# Tuning a nanobody against a Bradyrhizobium syntaxin N-terminal domain-containing protein

Target: MTELEVIAKNILGLKQLLRVAWEDLGSTHLGLSERREIRSQMRRAAADLHHALQDFQDEHDRLRKLHAEKCEKEAPRRVKLRLVD

Starting nanobody: QVQLVESGGGLVQAGGSLRLSCAASRRTLSSRHVAWFRQAPGKEREFVAKIEGSDDTTTYGDSVKGRFTISRDKGKNTVYLQMDSLKPEDTAVYYCAARYFAFGYYDEDSYDYWGQGTQVTVSS

The two are predicted to dock like this:
């Protein structure tokens, strides 16, 4: 499994966790302490999701940079700094 | 690929102390949930301690509670396991592992990244 696939799997799992928690708060008869615990769990899951989304973007950018470097045409010293534009 | 690297293992006398470190090769551990597991010869791997990425809440296995401390150094993106009052029964290979989920499964199958392990040997 690639790094992007690992991160994507975790993003999907976190989104599902948040969806279930939201449904529980909205449609289930719960006491105050249970509701408080679910909200705490949702806050932590949202923070986890934020970090996973950032990691996904970072890994995507890393792979794009590596691909560009692999396909890159070398750009030797084409421009001298003392040649004024 | 992300790799976790454990360090700090070794030989120590009973009653002594060691500090294990877990670091990631390319990604920070500052936001990840990190756990230590250990495996003694002929035994199944057992949970030792975990630290939650979101709020640094810690949880310990019963056999190490009060003697071991897990902590995070956000500046170095490193997770530590401070092991005090070591006993011969603590002799094992110690593994660090990391995942994104705050909740869910506590078994080893729920972790996305694993280290290769570091040997800790406690002699009497």
């Amino acid at each position: 499994m690639t790094e992007l696939e690992v991160i994507a799997k975790n993003i999907l799992g976190l989104k599902q966790l948040l969806r279930v928690a939201w449904e529980d708060l909205g449609s289930t008869h719960l006491g105050l302490s249970e509701r408080r615990e679910i909200r705490s769990q949702m806050r932590r899951a949202a923070a986890d999701l934020h970090h996973a989304l950032q990691d996904f973007q970072d890994e995507h950018d890393r792979l794009r940079k590596l691909h560009a470097e692999k396909c890159e045409k070398e750009a030797p010293r084409r421009v001298k700094l003392r040649l004024v534009d | 690929q992300v790799q976790l690297v454990e360090s700090g293992g070794g030989l120590v006398q009973a009653g002594g102390s060691l500090r294990l470190s877990c670091a990631a090769s390319r990604r920070t551990l500052s936001s990840r949930h990190v756990a230590w597991f250990r495996q003694a010869p002929g035994k199944e791997r057992e949970f030792v301690a975990k630290i939650e990425g979101s709020d640094d809440t810690t949880t310990y296995g019963d056999s190490v509670k009060g003697r071991f401390t897990i902590s995070r150094d956000k500046g170095k993106n490193t997770v530590y396991l401070q092991m005090d009052s070591l006993k011969p029964e603590d002799t094992a290979v110690y593994y660090c592992a990391a995942r994104y989920f705050a909740f869910g499964y506590y078994d080893e199958d729920s972790y996305d990244y694993w280290g290769q392990g570091t040997q800790v040997t406690v002699s009497s």

The site on this Bradyrhizobium syntaxin N-terminal domain-containing protein was almost entirely helical, drawing on target residues from M1 to L17 and from R43 to R62. All structures and binding effects here were computed rather than measured, so they may be mistaken.

Numbering is sequential along each chain and follows no antibody scheme. Changed residues belong to the binder, and the residues they touch belong to the target. Each mutant was built on and compared with the baseline, meaning the best design so far.

## CDR1 positions 32 and 33

The first mutant combined R32->K and H33->Q. Neither old residue had assignable contacts, since the starting nanobody could not be placed reliably on the target. With these changes, predicted binding was far tighter, and this became the baseline. K32 formed a salt bridge with target D55, while Q33 found no lasting partner. The charge pair may have helped settle the loop, though neither change was tested alone.

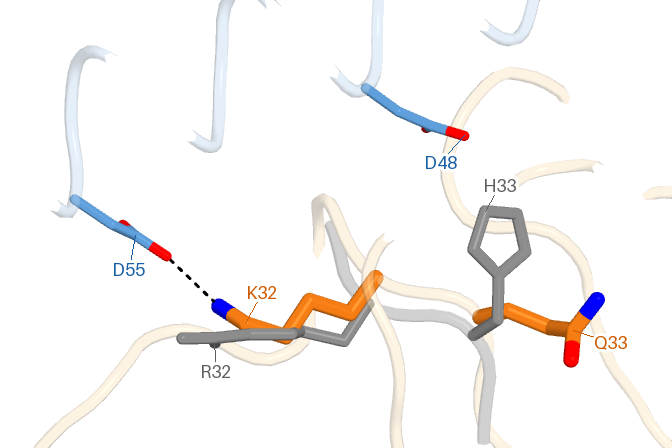
R32->K and H33->Q beside target D48 and D55, with old side chains gray, new ones orange and target residues blue. Here and below, any dashes link polar atoms that lie close in one sampled model; the text counts only contacts that most of the models share.

## CDR3 position 100 and the surrounding loops

Y100->H replaced a tyrosine that lay against target N10, A52 and D55 and hydrogen-bonded to D55. The binder bearing it was predicted to stick far worse than the baseline. No dependable binding mode remained, perhaps because the smaller ring could not span both helical segments and reach D55.

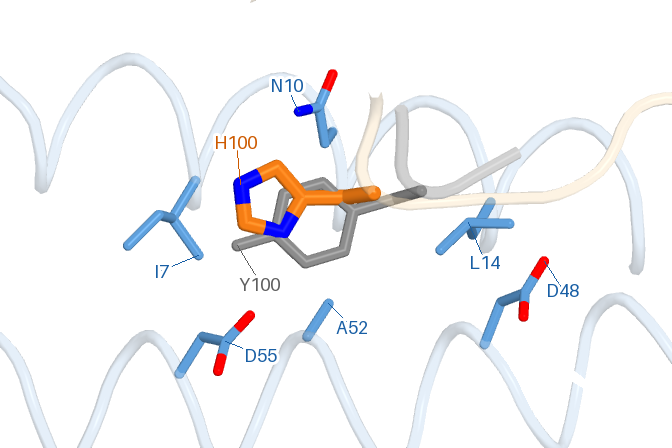
Y100->H with target N10, A52 and D55.

Next came R26->H and T28->N in CDR1, with Y100->F and Y105->R in CDR3. Besides Y100's contacts, R26 had formed a salt bridge with target E59 while resting against the like-charged R62, and Y105 had hydrogen-bonded to Q41. T28 had no regular partner. Computed affinity turned out far lower, and the complex was uncertain. Losing the tyrosine hydroxyl or the salt bridge could each have contributed.

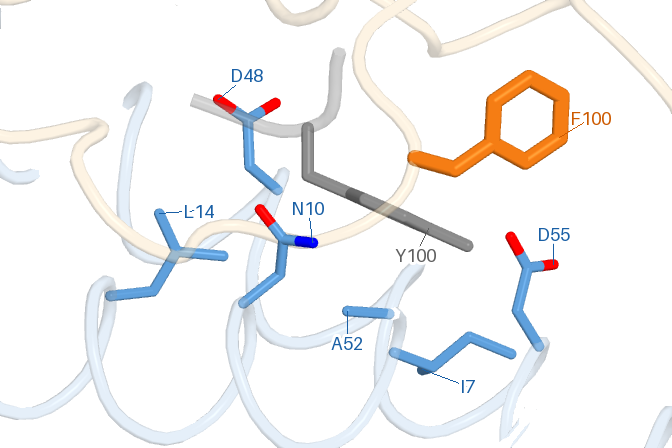
Y100->F with target N10, A52 and D55.

Y100->A cut the side chain facing target N10, A52 and D55 down to a methyl group. The change sharply decreased predicted affinity and left no credible placement. Together with the histidine result, this suggested that the spot needed tyrosine's bulk, its hydroxyl, or both.

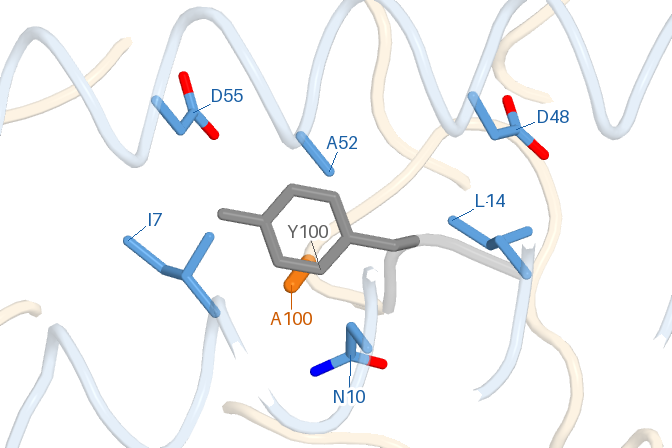
Y100->A with target I7, N10, A52 and D55.

## Around target H51, D48 and L14

S31->N altered a CDR1 serine resting on target H51, while Y106->D altered a CDR3 residue without a stable contact. This mutant's modelled grip was tighter than before, and both changes were kept. N31 still lay against H51 and added a hydrogen bond, plausibly through its longer amide side chain. Binder V2 and Y113 also gained contacts with target E3 and V6, respectively. Either change could have supplied the benefit.

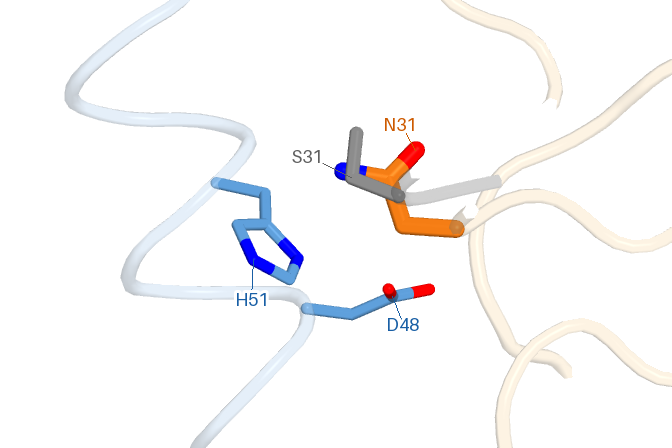
S31->N near target D48 and H51.

The next mutant carried Q33->H, S54->Y in CDR2, and F101->I and A102->N in CDR3. Q33 and A102 had no consistent partners, and S54 only grazed target R44. F101 lay against L17, Q41, R44, A45 and D48, with a backbone hydrogen bond to D48. Introducing all four gave far tighter predicted binding and a new baseline.

The restored H33 hydrogen-bonded to target D48, Y54 covered R44 and A47, I101 nestled against N10, G13 and L14, and N102 brushed D48. Binder R27 gained packing against target E3, as did Y100 against I7, while binder F103 left Q41 and Y113 left V6. Isoleucine may have suited the hollow that glycine leaves on a helix, and tyrosine offered a broad face to the arginine's long side chain. The gain could only be credited to the set.

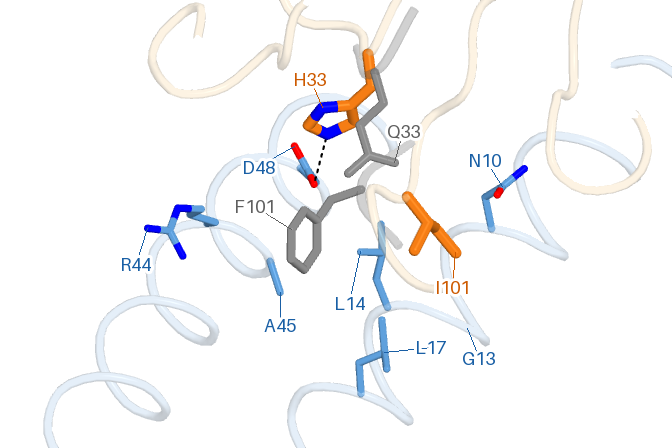
F101->I and Q33->H with target N10, G13, L14 and D48.

## The middle of CDR3 and the loops facing target D48

Y105->D changed a residue that by now had no persistent target contact. The binder bearing it was expected to stick about as well as the baseline, which stayed in place. D105 found no partner either, so the position probably mattered little to the interface.

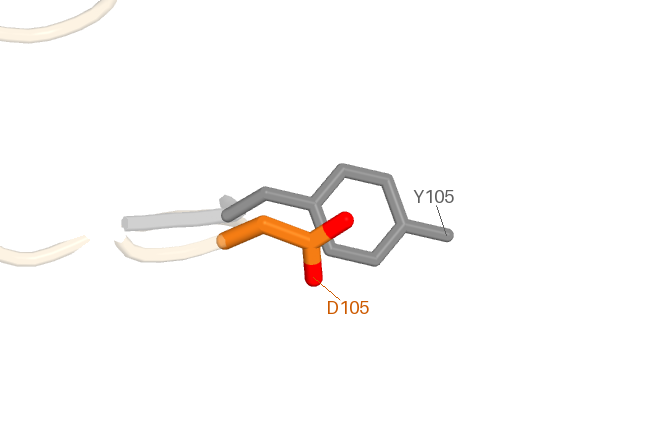
Y105->D, with no target residue near enough to draw.

N31->V and N102->P replaced the hydrogen-bond partner of target H51 and a residue skimming D48. Predicted affinity came out far lower, with no convincing complex. Valine's side chain cannot hydrogen-bond and proline restricts the backbone, so either might have unsettled its loop.

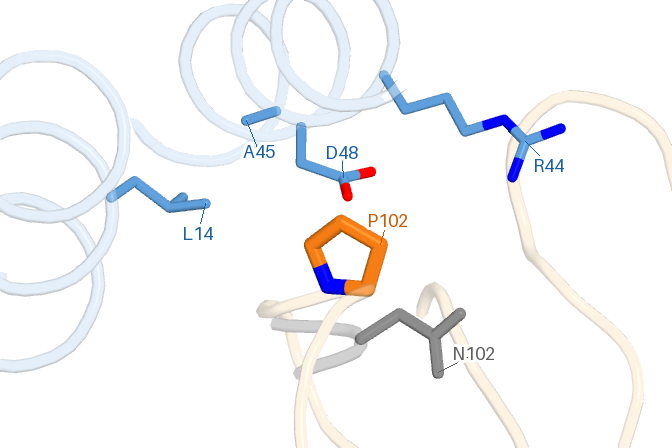
N102->P near target L14, R44, A45 and D48.

H33->N and Y54->W exchanged the histidine bonded to target D48 and the tyrosine covering R44 and A47. Together they greatly decreased computed affinity. N33 had no stable contact, and W54 kept only R44. Binder R27, Y100 and I101 also lost packing against target E3, I7 and N10, respectively. A shorter residue at 33 or a bulkier one at 54 may have shifted the whole binder.

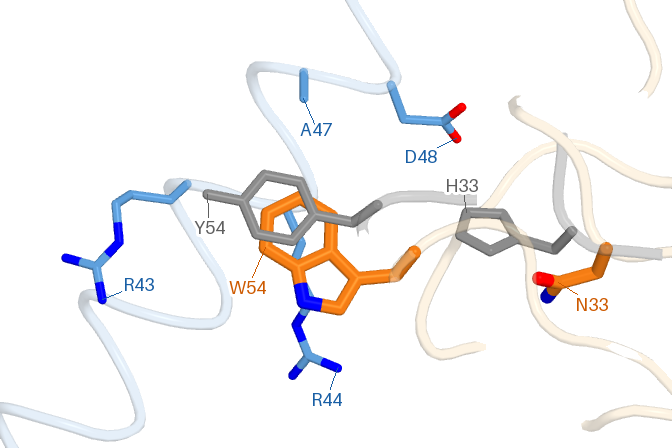
Y54->W and H33->N with target R44, A47 and D48.

## The acidic patch and the target's first helix

R27->K, K32->S, H33->R and D112->L came together. R27 had formed salt bridges with target E3 and E59 and leaned on D55, while K32 paired with D55 and H33 with D48. In CDR3, D112 touched V6 and hydrogen-bonded to N10. The mutant's predicted grip was far looser, and its position was unresolved. Disturbing so many polar contacts at once was the likely cause.

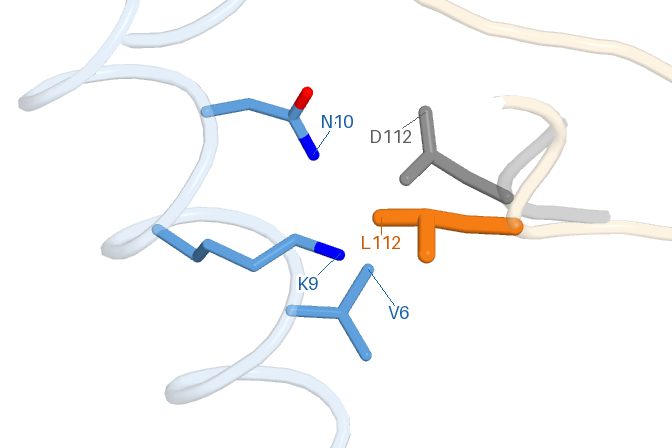
D112->L beside target V6, K9 and N10.

I101->N put an amide where isoleucine met target N10, G13 and L14. With this single change, modelled binding was far looser. N101 retained N10 and L14 but lost G13. Elsewhere, binder R27 swapped its salt bridge to E59 for one to D55, K32 lost D55, and N31 lost its packing against H51. New contacts from binder Y54 to D48 and Y100 to V6 did not compensate. A nonpolar side chain here apparently helped keep the other loops aligned.

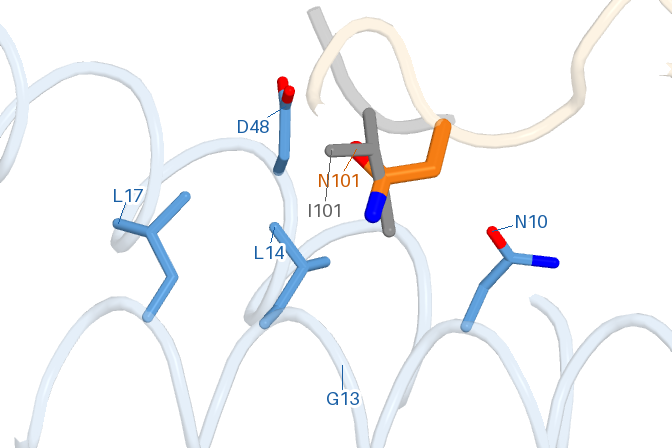
I101->N with target N10, G13 and L14.

N31->Y and Y113->K changed residues that touched and hydrogen-bonded to target H51 and E3, respectively. The binder bearing both was predicted to stick far worse and had no reliable placement. Lysine might seem a natural partner for E3, but losing the ring at 113 or crowding position 31 may have outweighed any attraction.

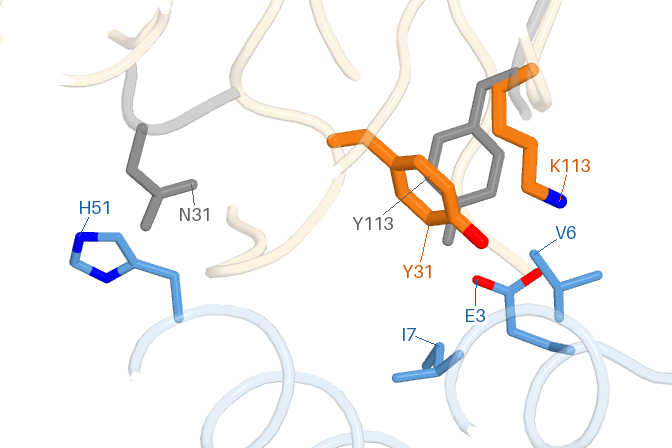
Y113->K and N31->Y with target E3, V6 and H51.

R27->I and I101->L replaced the arginine bridging target E3 and E59 and the isoleucine over N10, G13 and L14. Computed affinity turned out far lower, without a well-defined complex. Removing the positive charge was a plausible cause, so this did not show whether leucine alone would fit.

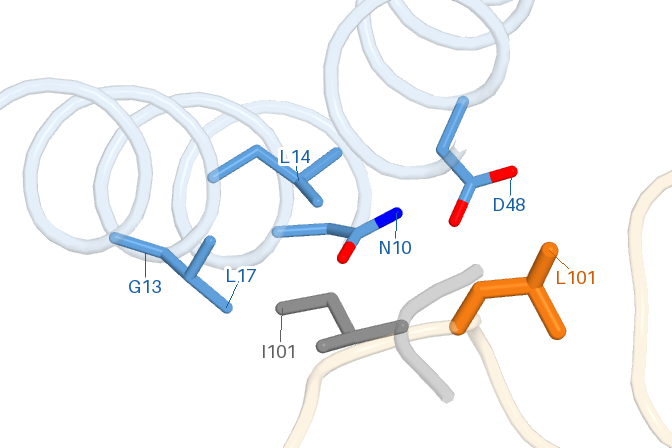
I101->L with target N10, G13 and L14.

## Along CDR3 and across to the other loops

G104->D added a side chain at a CDR3 position with no lasting target contact. The change increased predicted affinity and was carried forward. D104 had no steady partner either, so the contacts did not explain the gain. Replacing glycine may have made the loop less flexible.

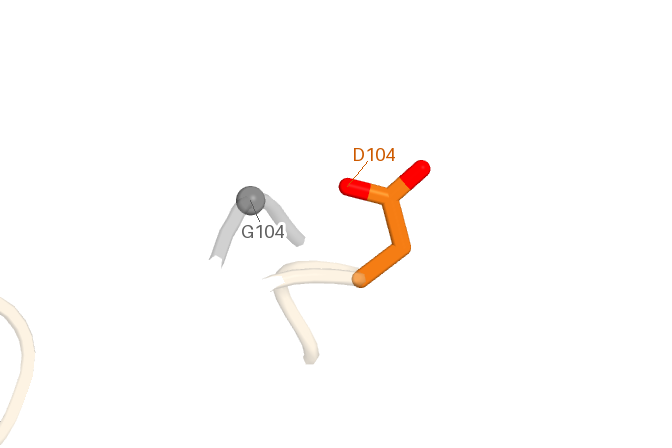
G104->D, with no target residue within drawing range.

I101->Y and Y113->E altered the residues facing target N10, G13 and L14 in one case and E3 in the other. The mutant's modelled grip was far looser, with no trustworthy orientation. Tyrosine may have been too large for isoleucine's niche, and glutamate could have repelled E3.

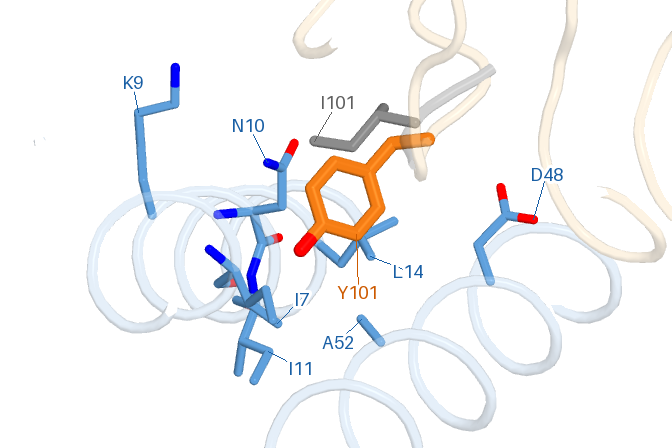
I101->Y near target N10, I11 and L14.

Another mutant combined R26->Y and R27->M with E52->W and D55->Y in the binder's CDR2. Both arginines had paired with target E59, and R27 also with E3, while the two CDR2 residues had no regular contacts. Introducing these changes gave far looser predicted binding and no clear binding mode. The lost charge pairs were the simplest explanation, although the added bulk might also have hurt.

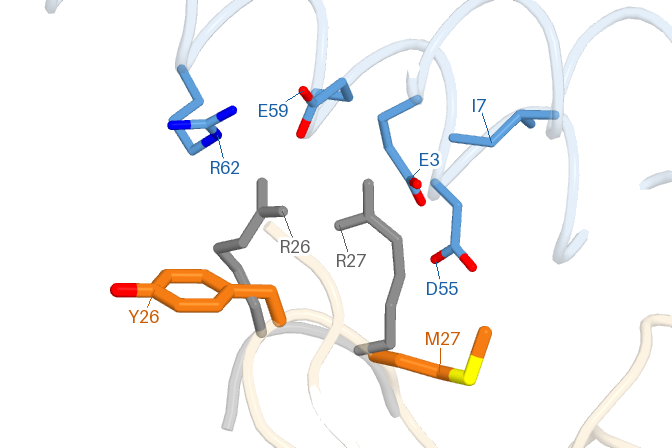
R27->M and R26->Y with target E3, E59 and R62.

Y100->H was then paired with N102->A. Y100 now touched target I7 as well as N10, A52 and D55, and N102 grazed D48. This binder was predicted to stick far worse than the baseline and could not be placed with confidence. The earlier single change pointed to histidine as the likelier cause.

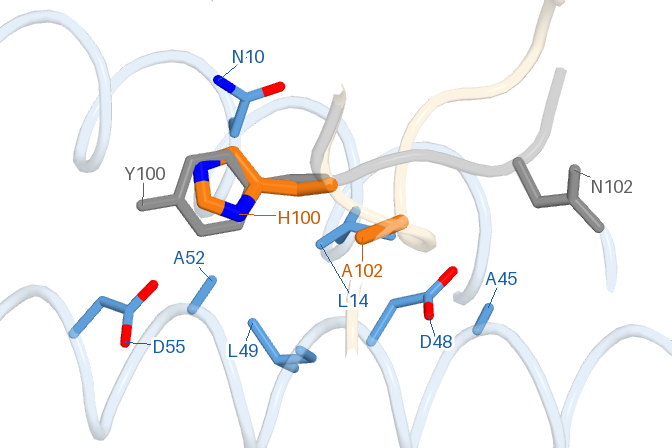
Y100->H and N102->A with target N10, D48 and D55.

Y54->R, Y100->M, I101->H and Y113->I replaced side chains whose target partners included R44, D55, G13 and E3, respectively. Expected affinity came out far lower, with no dependable complex. Three tyrosine rings were gone and R54 might have repelled target R44, but these effects could not be separated.

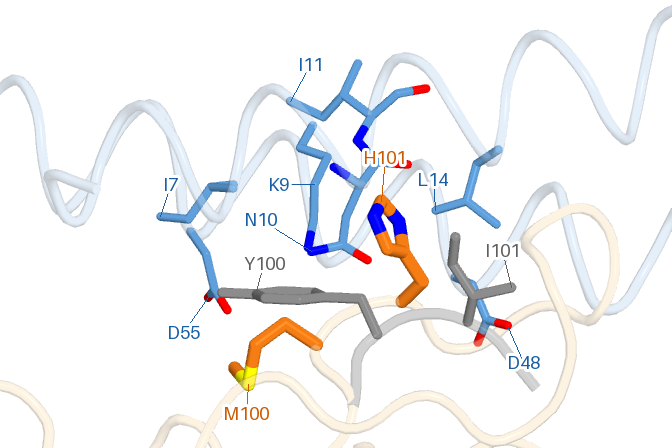
Y100->M and I101->H with target I7, N10, L14 and D55.

E52->H, Y100->H, I101->N and Y113->S changed one residue lacking a stable contact and three that met target D55, G13 and E3, among others. The combination strongly decreased predicted affinity and left the placement uncertain. The changes at 100 and 101 had each been costly alone and probably contributed again.

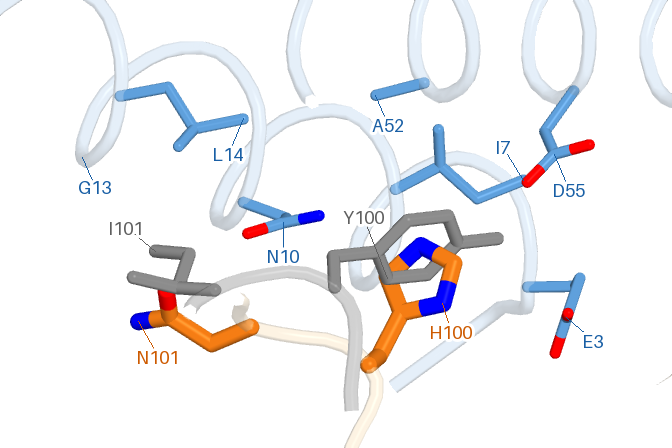
Y100->H and I101->N with target N10, G13, L14 and D55.

## The whole interface

The best design was the baseline established by G104->D: QVQLVESGGGLVQAGGSLRLSCAASRRTLSNKHVAWFRQAPGKEREFVAKIEGYDDTTTYGDSVKGRFTISRDKGKNTVYLQMDSLKPEDTAVYYCAARYINFDYDDEDSYDYWGQGTQVTVSS

It carried S31->N, R32->K, S54->Y, F101->I, A102->N, G104->D and Y106->D, with position 33 back at histidine. It was predicted to bind far better than the start, through a confidently modelled interface.

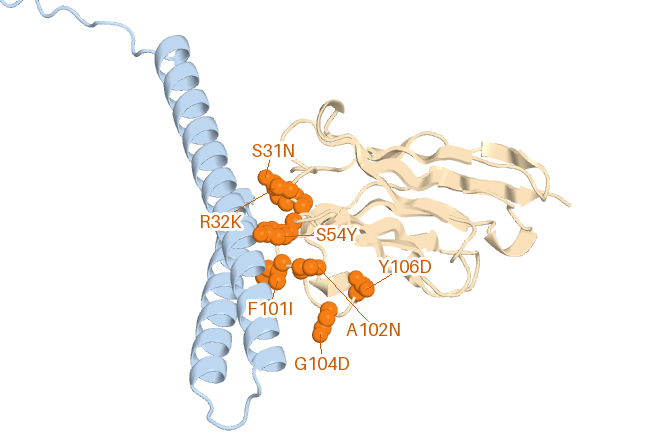
The final complex, with the target pale blue, the binder pale orange and side chains that differ from the start as orange spheres.

The predictions favored a CDR3 core of Y100, spanning both helical segments and bonding to target D55, and nonpolar I101 over target G13 and L14. These preferences had the firmest support, because both positions were changed alone. Aspartate was also favored over glycine at 104, without a steady contact.

Combined changes and modelled contacts suggested the rest. They favored positive side chains at binder 26, 27 and 32 facing the target's acidic E3, D55 and E59, a compact asparagine at 31 against H51, and histidine at 33 bonding to D48. Binder Y54 supplied a ring over target R44 and A47, while binder V2, D112 and Y113 held the start of the first helix.

The predictions argued against shrinking Y100 or making position 101 polar. Less directly, they disfavored removing CDR1's positive charges, enlarging positions 31 or 54, putting proline at 102, and replacing Y113.